Client: How does an antibody grip a site where greasy side chains sit among charged groups and loop backbone? The target is PurS, a subunit of phosphoribosylformylglycinamidine synthase, from Bdellovibrionota.

Its sequence: MKVGVRVMPKKDVLDSQGRAVEKTLKHHGKQLLGCRVGKFIELEIDAKDKEEALRKAQEITEFVLYNPLIESYELELQE

The starting antibody Fv: VH: QVQLVQSGAEVKKPGASVKVSCKAFGYTFTDHAMHWVRQAPGQGLEWVGWISPSGVHTNYAQKFQGRVTMTRDTSISTAYMELSRLRSDDTAVYYCARADGNPRKLDIWGQGTMVTVSS VL: DIQMTQSPSSVSASVGDRVTIACRASESISKHLNWYQQRPGKAPQLLIYAASYLQSGVPSRFSGSGSGTDFTLTINSLQPEDFATYYCQQYHKFPITFGGGTKLEIK

This is the structural model for those sequences.
Amino acid sequence: MKVGVRVMPKKDVLDSQGRAVEKTLKHHGKQLLGCRVGKFIELEIDAKDKEEALRKAQEITEFVLYNPLIESYELELQE
Amino acid sequence: QVQLVQSGAEVKKPGASVKVSCKAFGYTFTDHAMHWVRQAPGQGLEWVGWISPSGVHTNYAQKFQGRVTMTRDTSISTAYMELSRLRSDDTAVYYCARADGNPRKLDIWGQGTMVTVSS
Amino acid sequence: DIQMTQSPSSVSASVGDRVTIACRASESISKHLNWYQQRPGKAPQLLIYAASYLQSGVPSRFSGSGSGTDFTLTINSLQPEDFATYYCQQYHKFPITFGGGTKLEIK
């Protein structure tokens, strides 16, 4: 089963990549309210059902896939 | 060999400032964040703050907010901690410690810098 | 702030003994916990990361366990070089916090 891990900077953390994109767009007259840049990690997990796949994905994510000090994550089941 | 080498001991009067340096050897300096941790004589470990690998982000323990500045100079692989308006309870050994990847672990520590604040 | 409470604050034990040191967080920190050893006059050294993983070069007599709020460091078959102070440390959120330390004395 495939599980997606969406990792984003925490709300109050400066996102230099997103700020750079936002700055460039604003200087070229493009209208936007903000830009945030994260990462997406696709895990292929050997699991018998969706609950097991999500539990294993959470364990892997909590171990190594994000920095809990400055990032948050969401899990998404995929086909 | 991976190591962190800190500047020498400092003796300061109350109200002064101190700037401790931490030079990194044997690894890609810009791949790792740096933490600063202090230890008063006979006491436990106290976190002072952290600076991100790029130097763009810092986070300081509340008791140091407004008195501490952490910086890094990537051209010489050196991190700095400056503590101002020193008082006697700032007397401690100050350590720099490298953060290694994910999970966040402080896997390499400097030798420590004794800062003594006395009138 | 996440408070880390270590117990006991000190312990005396004999060579060959099994010693367990507890660390409790004031809120769930998942497995975002490290253990350090500090020998007298030396900088701390990493022993255990992510609650249960042994750092390279650390003897296998050391082990860590726990998740959420309750964590333990275990030393099996205590050796004379294990005389040190042990600290837990959370990295779940800022500010980073350490436990108060457990001083291990060998008799």
């Amino acid at each position: 089963m495939k599980v997606g891990v969406r990792v984003m900077p925490k709300k109050d953390v400066l996102d230099s990549q997103g700020r750079a994109v936002e700055k460039t767009l604003k200087h070229h007259g493009k209208q936007l309210l903000g830009c945030r840049v994260g990462k997406f990690i696709e895990l292929e997990i050997d699991a018998k059902d969706k609950e097991e796949a999500l539990r294993k994905a959470q364990e892997i994510t909590e171990f190594v896939l994000y920095n809990p000090l400055i990032e948050s994550y969401e899990l998404e089941l995929q086909e | 060999q991976v190591q962190l080498v800190q500047s020498g001991a400092e003796v300061k009067k109350p109200g002064a400032s101190v700037k401790v340096s931490c030079k990194a050897f044997g690894y890609t300096f810009t791949d790792h964040a740096m933490h600063w941790v202090r230890q008063a004589p006979g006491q436990g470990l106290e976190w002072v703050g952290w600076i991100s690998p790029s130097g763009v982000h810092t986070n300081y323990a509340q008791k140091f907010q407004g008195r501490v500045t952490m910086t890094r100079d990537t051209s010489i692989s050196t991190a700095y901690m400056e503590l101002s308006r020193l008082r006697s309870d700032d007397t401690a050994v100050y350590y720099c410690a490298r953060a290694d990847g994910n999970p966040r672990k402080l896997d390499i520590w400097g030798q420590g810098t004794m800062v003594t604040v006395s009138s | 702030d996440i408070q880390m409470t270590q117990s006991p604050s000190s312990v005396s034990a004999s060579v060959g003994d099994r010693v367990t040191i507890a660390c409790r967080a004031s809120e769930s920190i998942s497995k975002h916990l490290n253990w350090y050893q500090q020998r007298p006059g030396k900088a701390p050294q990493l022993l255990i990361y992510a609650a249960s993983y042994l750092q390279s070069g650390v003897p296998s007599r050391f082990s860590g366990s726990g998740s959420g709020t309750d964590f333990t460091l275990t030393i099996n078959s205590l050796q004379p070089e294990d005389f040190a102070t042990y600290y837990c440390q959370q990295y779940h959120k800022f500010p980073i916090t350490f436990g108060g330390g457990t001083k291990l004395e060998i008799k």

Consultant: It has to cover the nonpolar surface while offering hydrogen bonds to polar groups that lose their water. Every structure and binding effect discussed here is computed, not measured. Residues are numbered sequentially along each chain, and each variant is compared with the template, the best design so far.

Client: With heavy S54D, is binding to the target tightened or loosened?

Consultant: Tightened, by the look of the prediction, so this becomes the template. Neither serine nor aspartate makes a steady target contact from this CDR-H2 position at this stage, so the contacts leave the gain unexplained.

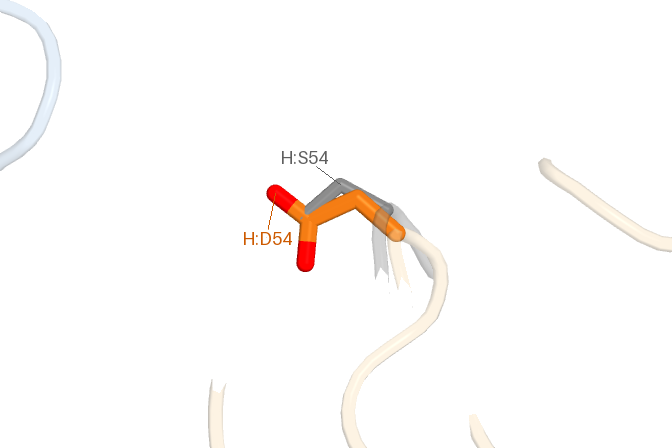
Heavy S54D, old side chain gray and new orange, with no target residue (blue in other close-ups) near enough to draw. Throughout, dashed lines are the polar contacts of just the one model drawn; the text goes by what most predictions agree on, which may be fewer bonds.

Client: How would heavy H57D + P103S change the interaction?

Consultant: It would be expected to weaken it. Aspartate keeps the histidine's packing and backbone hydrogen bond with target Leu14. In CDR-H3, however, serine gives up proline's contact with target Phe63, and light His32 loses its bond to the backbone of target Glu62. Lost nonpolar cover may matter, but neither replacement is isolated.

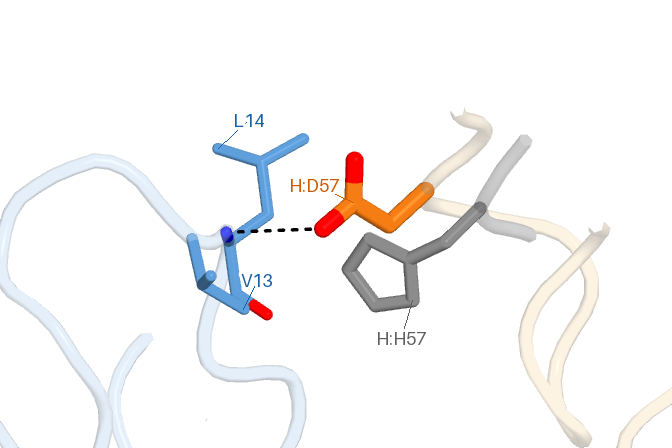
Heavy H57D beside target Val13 and Leu14.

Client: Does heavy V56S + light H92G + light F94V strengthen or weaken the complex?

Consultant: Weakens it greatly in the prediction, leaving no reliable pose. In the template, heavy Val56 and light His92 only graze the target, whereas light Phe94 rests against target Leu69. Removing that ring is my main suspect, although glycine could also slacken CDR-L3.

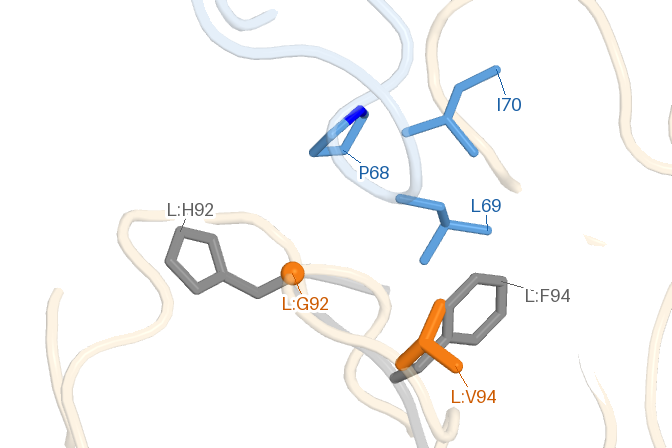
Light F94V + H92G with target Pro68, Leu69 and Ile70.

Client: Is the heavy P103Y + light S30A + light H32Y variant worse at binding than the template?

Consultant: Yes, it is predicted to be far worse, and cannot be placed with confidence. Light Ser30 and His32, in CDR-L1, both hydrogen-bond to target Glu62. Alanine cannot do that, and tyrosine puts its donor much farther out. The other tyrosine may also crowd target Phe63, where heavy Pro103 sits.

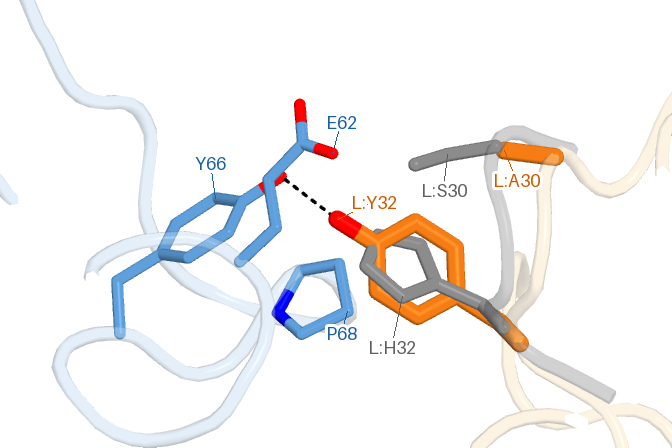
Light H32Y + S30A with target Glu62, Tyr66 and Pro68.

Client: With light Y53T, is binding tightened or loosened?

Consultant: Loosened, going by the model. Light Tyr53 in CDR-L2 lies against Phe63 on the target's helix. The shorter threonine hardly reaches it, suggesting that a broad aromatic face is useful here.

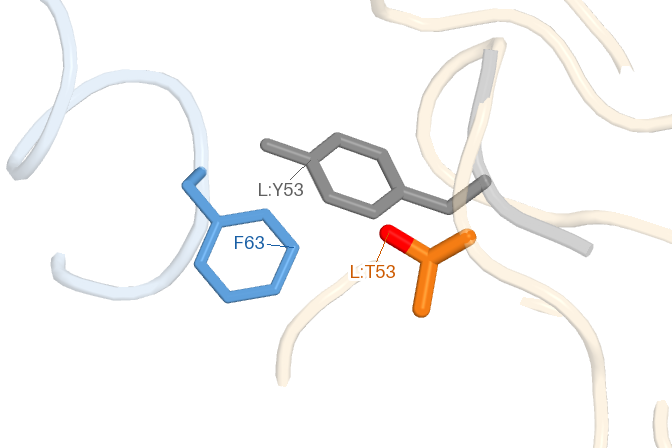
Light Y53T next to target Phe63.

Client: How would light I96V change the interaction?

Consultant: It likely wouldn't, as the two are predicted to be about level, and the template keeps isoleucine. Both side chains meet target Leu69 from CDR-L3, so the extra carbon seems dispensable.

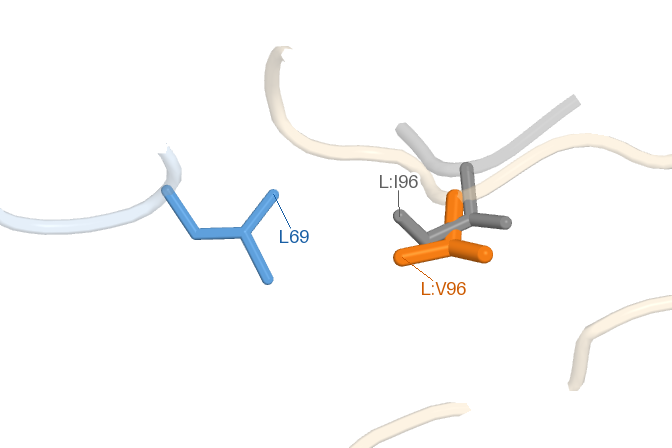
Light I96V next to target Leu69.

Client: Does heavy N102D + light Y91F strengthen or weaken the complex?

Consultant: Weakens it severely, as modelled, with no dependable bound arrangement. Heavy Asn102 touches target Val64 and hydrogen-bonds to the backbone of target Tyr66, while light Tyr91 leans on target Pro68. Both replacements roughly preserve shape but remove a hydrogen-bond donor, and aspartate adds a charge that may be costly to bury. Either could be responsible.

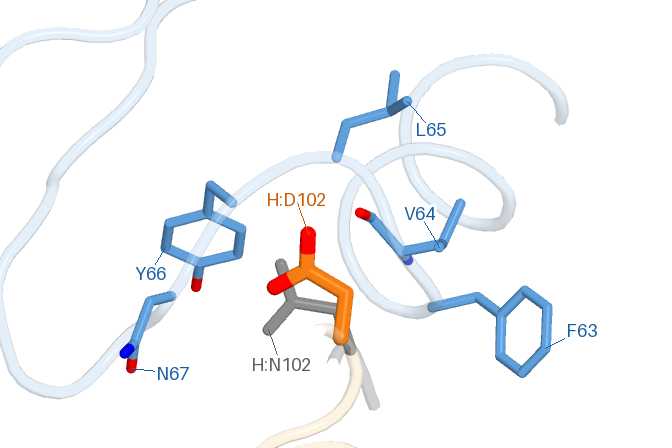
Heavy N102D with the target stretch from Phe63 to Asn67.

Client: Is the light F94S variant worse at binding than the template?

Consultant: Yes, far worse by prediction, and no convincing pose emerges. This replacement isolates the ring that covers target Leu69. A small polar serine presumably cannot shield that leucine from water as phenylalanine does.

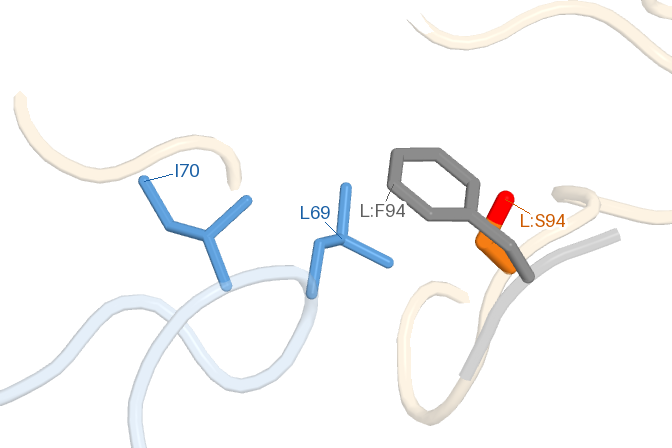
Light F94S with target Leu69 and Ile70.

Client: With light H32I + K93I, is binding tightened or loosened?

Consultant: Much loosened, by the look of the model, which finds no trustworthy fit. Light His32 bonds to both the side chain and backbone of target Glu62 and nestles against target Tyr66 and Pro68. An isoleucine side chain can make neither bond. Light Lys93 only brushes target Leu69, making the histidine the likelier loss.

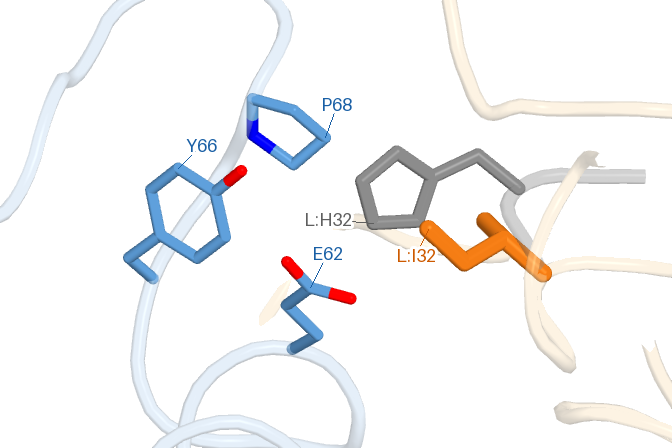
Light H32I with target Glu62, Tyr66 and Pro68.

Client: How would heavy D100E + light K31S + light Y91R change the interaction?

Consultant: It would weaken it sharply, the prediction says, leaving the placement uncertain. Heavy Asp100 and light Lys31 have no lasting target contact, though they may support their loops. Trading light Tyr91 for a flexible, charged arginine plausibly suits the nonpolar ring of target Pro68 poorly.

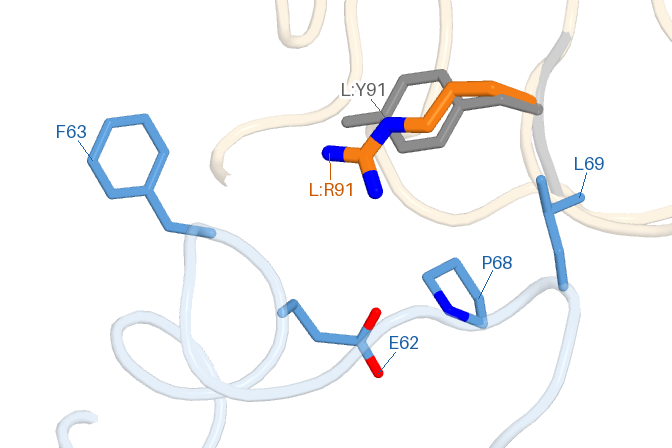
Light Y91R with target Glu62, Phe63, Pro68 and Leu69.

Client: Does heavy P103V + heavy R104L + light K93W strengthen or weaken the complex?

Consultant: Weakens it, according to the model. Leucine settles against target Asn67 and Leu69, which arginine only skims, but valine loses most of proline's contact with target Phe63. Tryptophan, despite its bulk, merely grazes target Lys10 and Leu69. The loss at Phe63 may outweigh the added packing.

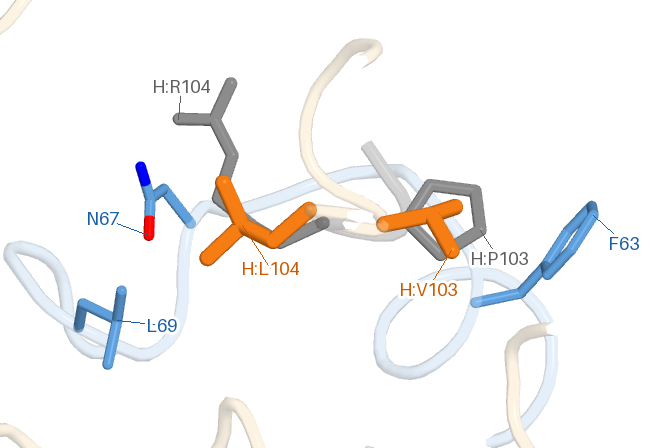
Heavy R104L + P103V with target Phe63, Asn67 and Leu69.

Client: Is the light H32A + H92Y + F94L variant worse at binding than the template?

Consultant: Yes, its predicted binding is much worse, with no settled pose. Alanine removes the histidine's bonds to target Glu62, and leucine replaces the flat ring over target Leu69. Two separate holds are probably compromised together. Light His92 is peripheral, and its share is unclear.

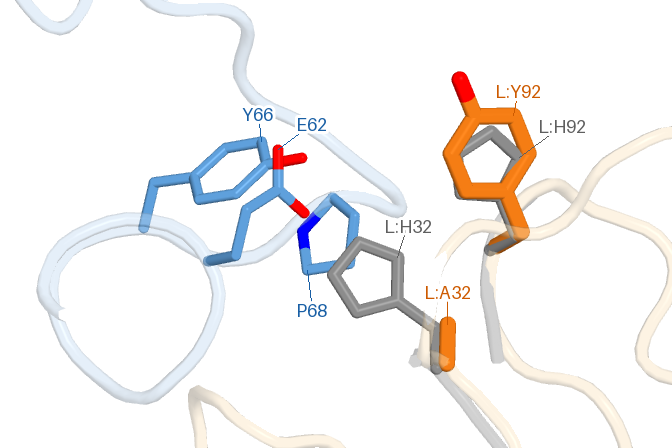
Light H32A + H92Y laid onto the template's pose, with target Glu62, Tyr66 and Pro68.

Client: With heavy N102Y, is binding tightened or loosened?

Consultant: Loosened, as computed. Tyrosine still touches target Val64 but lacks asparagine's hydrogen bond to the backbone of target Tyr66. This loop appears to reward a compact polar partner over a large ring.

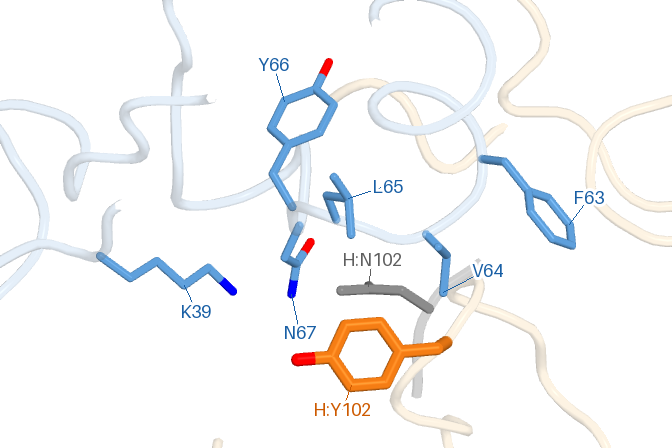
Heavy N102Y with target Lys39 and Phe63 through Asn67.

Client: How would light H32A + Y91H + F94L change the interaction?

Consultant: It would be expected to weaken it drastically, and no credible docking remains. The template's partners for target Glu62, Pro68 and Leu69 all become smaller at once. That probably costs both hydrogen bonds and nonpolar cover, though I cannot apportion the effect.

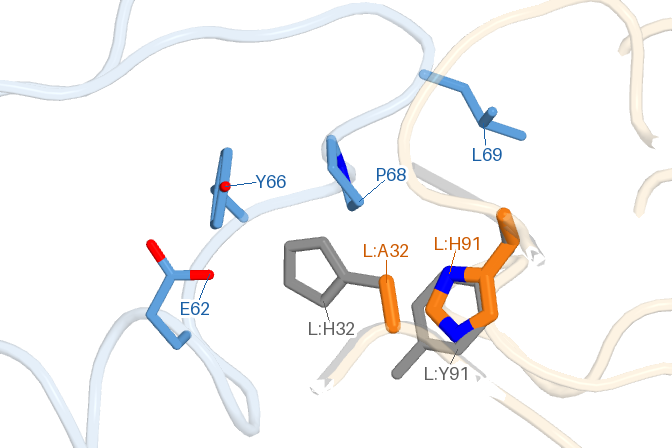
Light H32A + Y91H laid onto the template's pose, with target Glu62, Tyr66, Pro68 and Leu69.

Client: Does heavy P103L + heavy R104Q + light I96V strengthen or weaken the complex?

Consultant: Strengthens it in the prediction, and all three enter the template. Leucine preserves the contact with target Phe63, and valine that with target Leu69. Glutamine fits against target Asn67 and Leu69 more closely than arginine, and heavy Asn102 gains packing against target Tyr66. Since light I96V alone changes little, the heavy pair probably supplies the benefit, perhaps by keeping Phe63 covered while bringing a neutral amide to a partly polar patch.

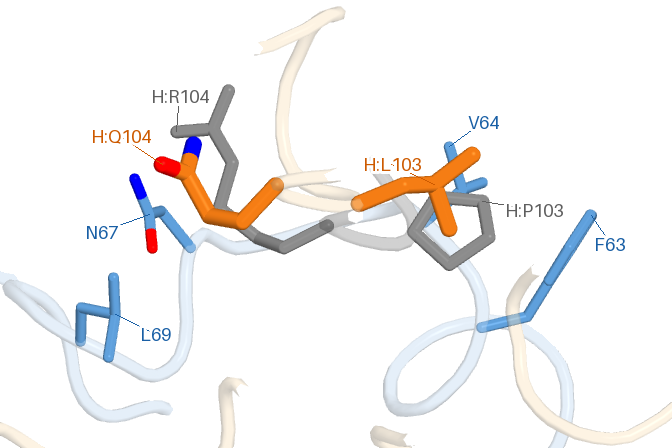
Heavy R104Q + P103L with target Phe63, Val64, Asn67 and Leu69.

Client: Is the heavy N102W variant worse at binding than this template?

Consultant: Yes, it is modelled as worse. Heavy Asn102 now bonds to the backbone of target Val64 and lies against target Tyr66 and Asn67. Tryptophan offers only packing with Val64, and heavy Gln104 loses its contact with target Leu69, so the bulk may disturb the neighboring fit too.

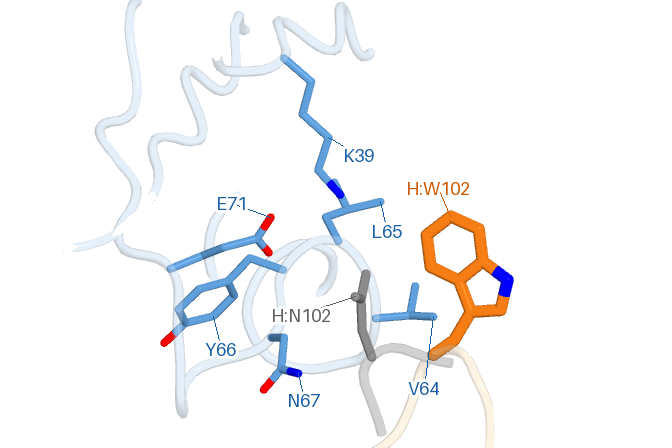
Heavy N102W with target Lys39, Val64 through Asn67, and Glu71.

Client: With heavy N102V + light Y53A + light Y91H, is binding tightened or loosened?

Consultant: Greatly loosened, to judge from the prediction. Valine lies along target Val64 through Asn67 but loses the backbone hydrogen bond. Alanine scarcely reaches target Phe63, and histidine makes only glancing contact with target Pro68 and Leu69. Valine's broader packing apparently cannot make up for the lost bond and both tyrosines.

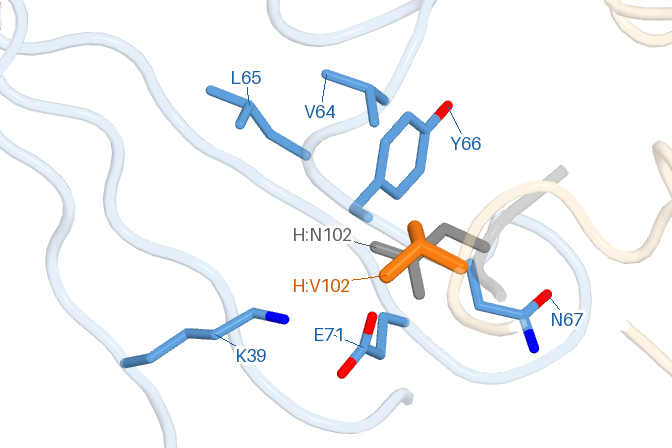
Heavy N102V with target Lys39, Val64 through Asn67, and Glu71.

Client: How would heavy V56Q + H57N change the interaction?

Consultant: It would strengthen it, by prediction, and both join the template. Asparagine retains histidine's packing and backbone bond with target Leu14. Glutamine brushes target Leu14 as well as Ser16, which valine already skims. Elsewhere, heavy Asn102 gains a bond to the backbone of target Asn67, while light Tyr49 loses contact with target Phe63. The local contacts explain little, so a small overall shift may be involved.

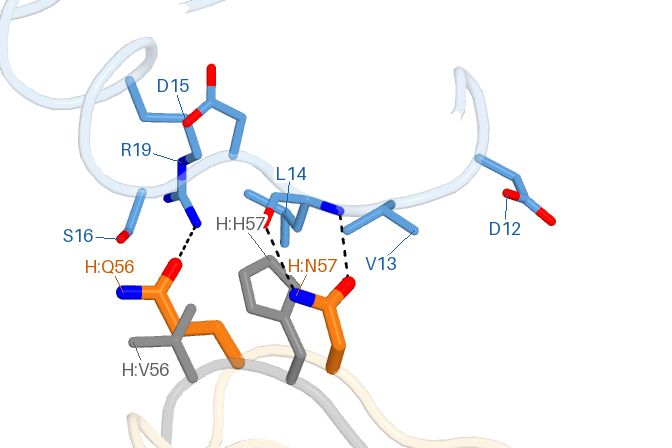
Heavy H57N + V56Q with target Asp12 through Ser16, and Arg19.

Client: Which design comes out best overall?

Consultant: The one combining heavy S54D + V56Q + H57N + P103L + R104Q with light I96V. Its predicted binding is far better than the start's, with moderate confidence in the modelled interface.

Its sequence: VH: QVQLVQSGAEVKKPGASVKVSCKAFGYTFTDHAMHWVRQAPGQGLEWVGWISPDGQNTNYAQKFQGRVTMTRDTSISTAYMELSRLRSDDTAVYYCARADGNLQKLDIWGQGTMVTVSS VL: DIQMTQSPSSVSASVGDRVTIACRASESISKHLNWYQQRPGKAPQLLIYAASYLQSGVPSRFSGSGSGTDFTLTINSLQPEDFATYYCQQYHKFPVTFGGGTKLEIK

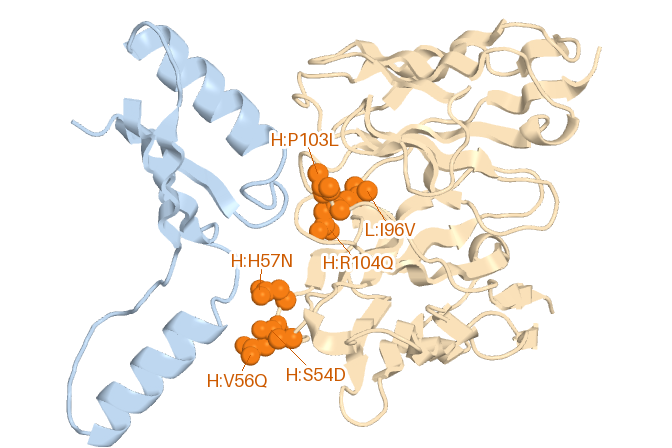
The final complex, target pale blue and binder pale orange, with side chains that differ from the start as orange spheres.

Client: So what does this target want from a binder?

Consultant: The predictions favor nonpolar cover over three target residues. Phe63 takes heavy Leu103 with light Ala50 and Tyr53, Pro68 takes light Tyr91, and Leu69 takes light Phe94, with isoleucine or valine at light position 96.

They also favor well-placed polar groups alongside: light Ser30 and His32 for target Glu62, heavy Asn102 for the target backbone from Val64 to Asn67, and heavy Gln104 against target Asn67 and Leu69. In CDR-H2, heavy Asn57 holds the backbone of target Leu14, and in the final model heavy Asp54 bonds to target Ser16.

They argue against shrinking the rings at light positions 53 and 94 or putting a large aromatic at heavy position 102. Replacing light His32 or Tyr91, or withdrawing heavy position 103 from target Phe63, also looks unfavorable, though that evidence comes only from combined replacements.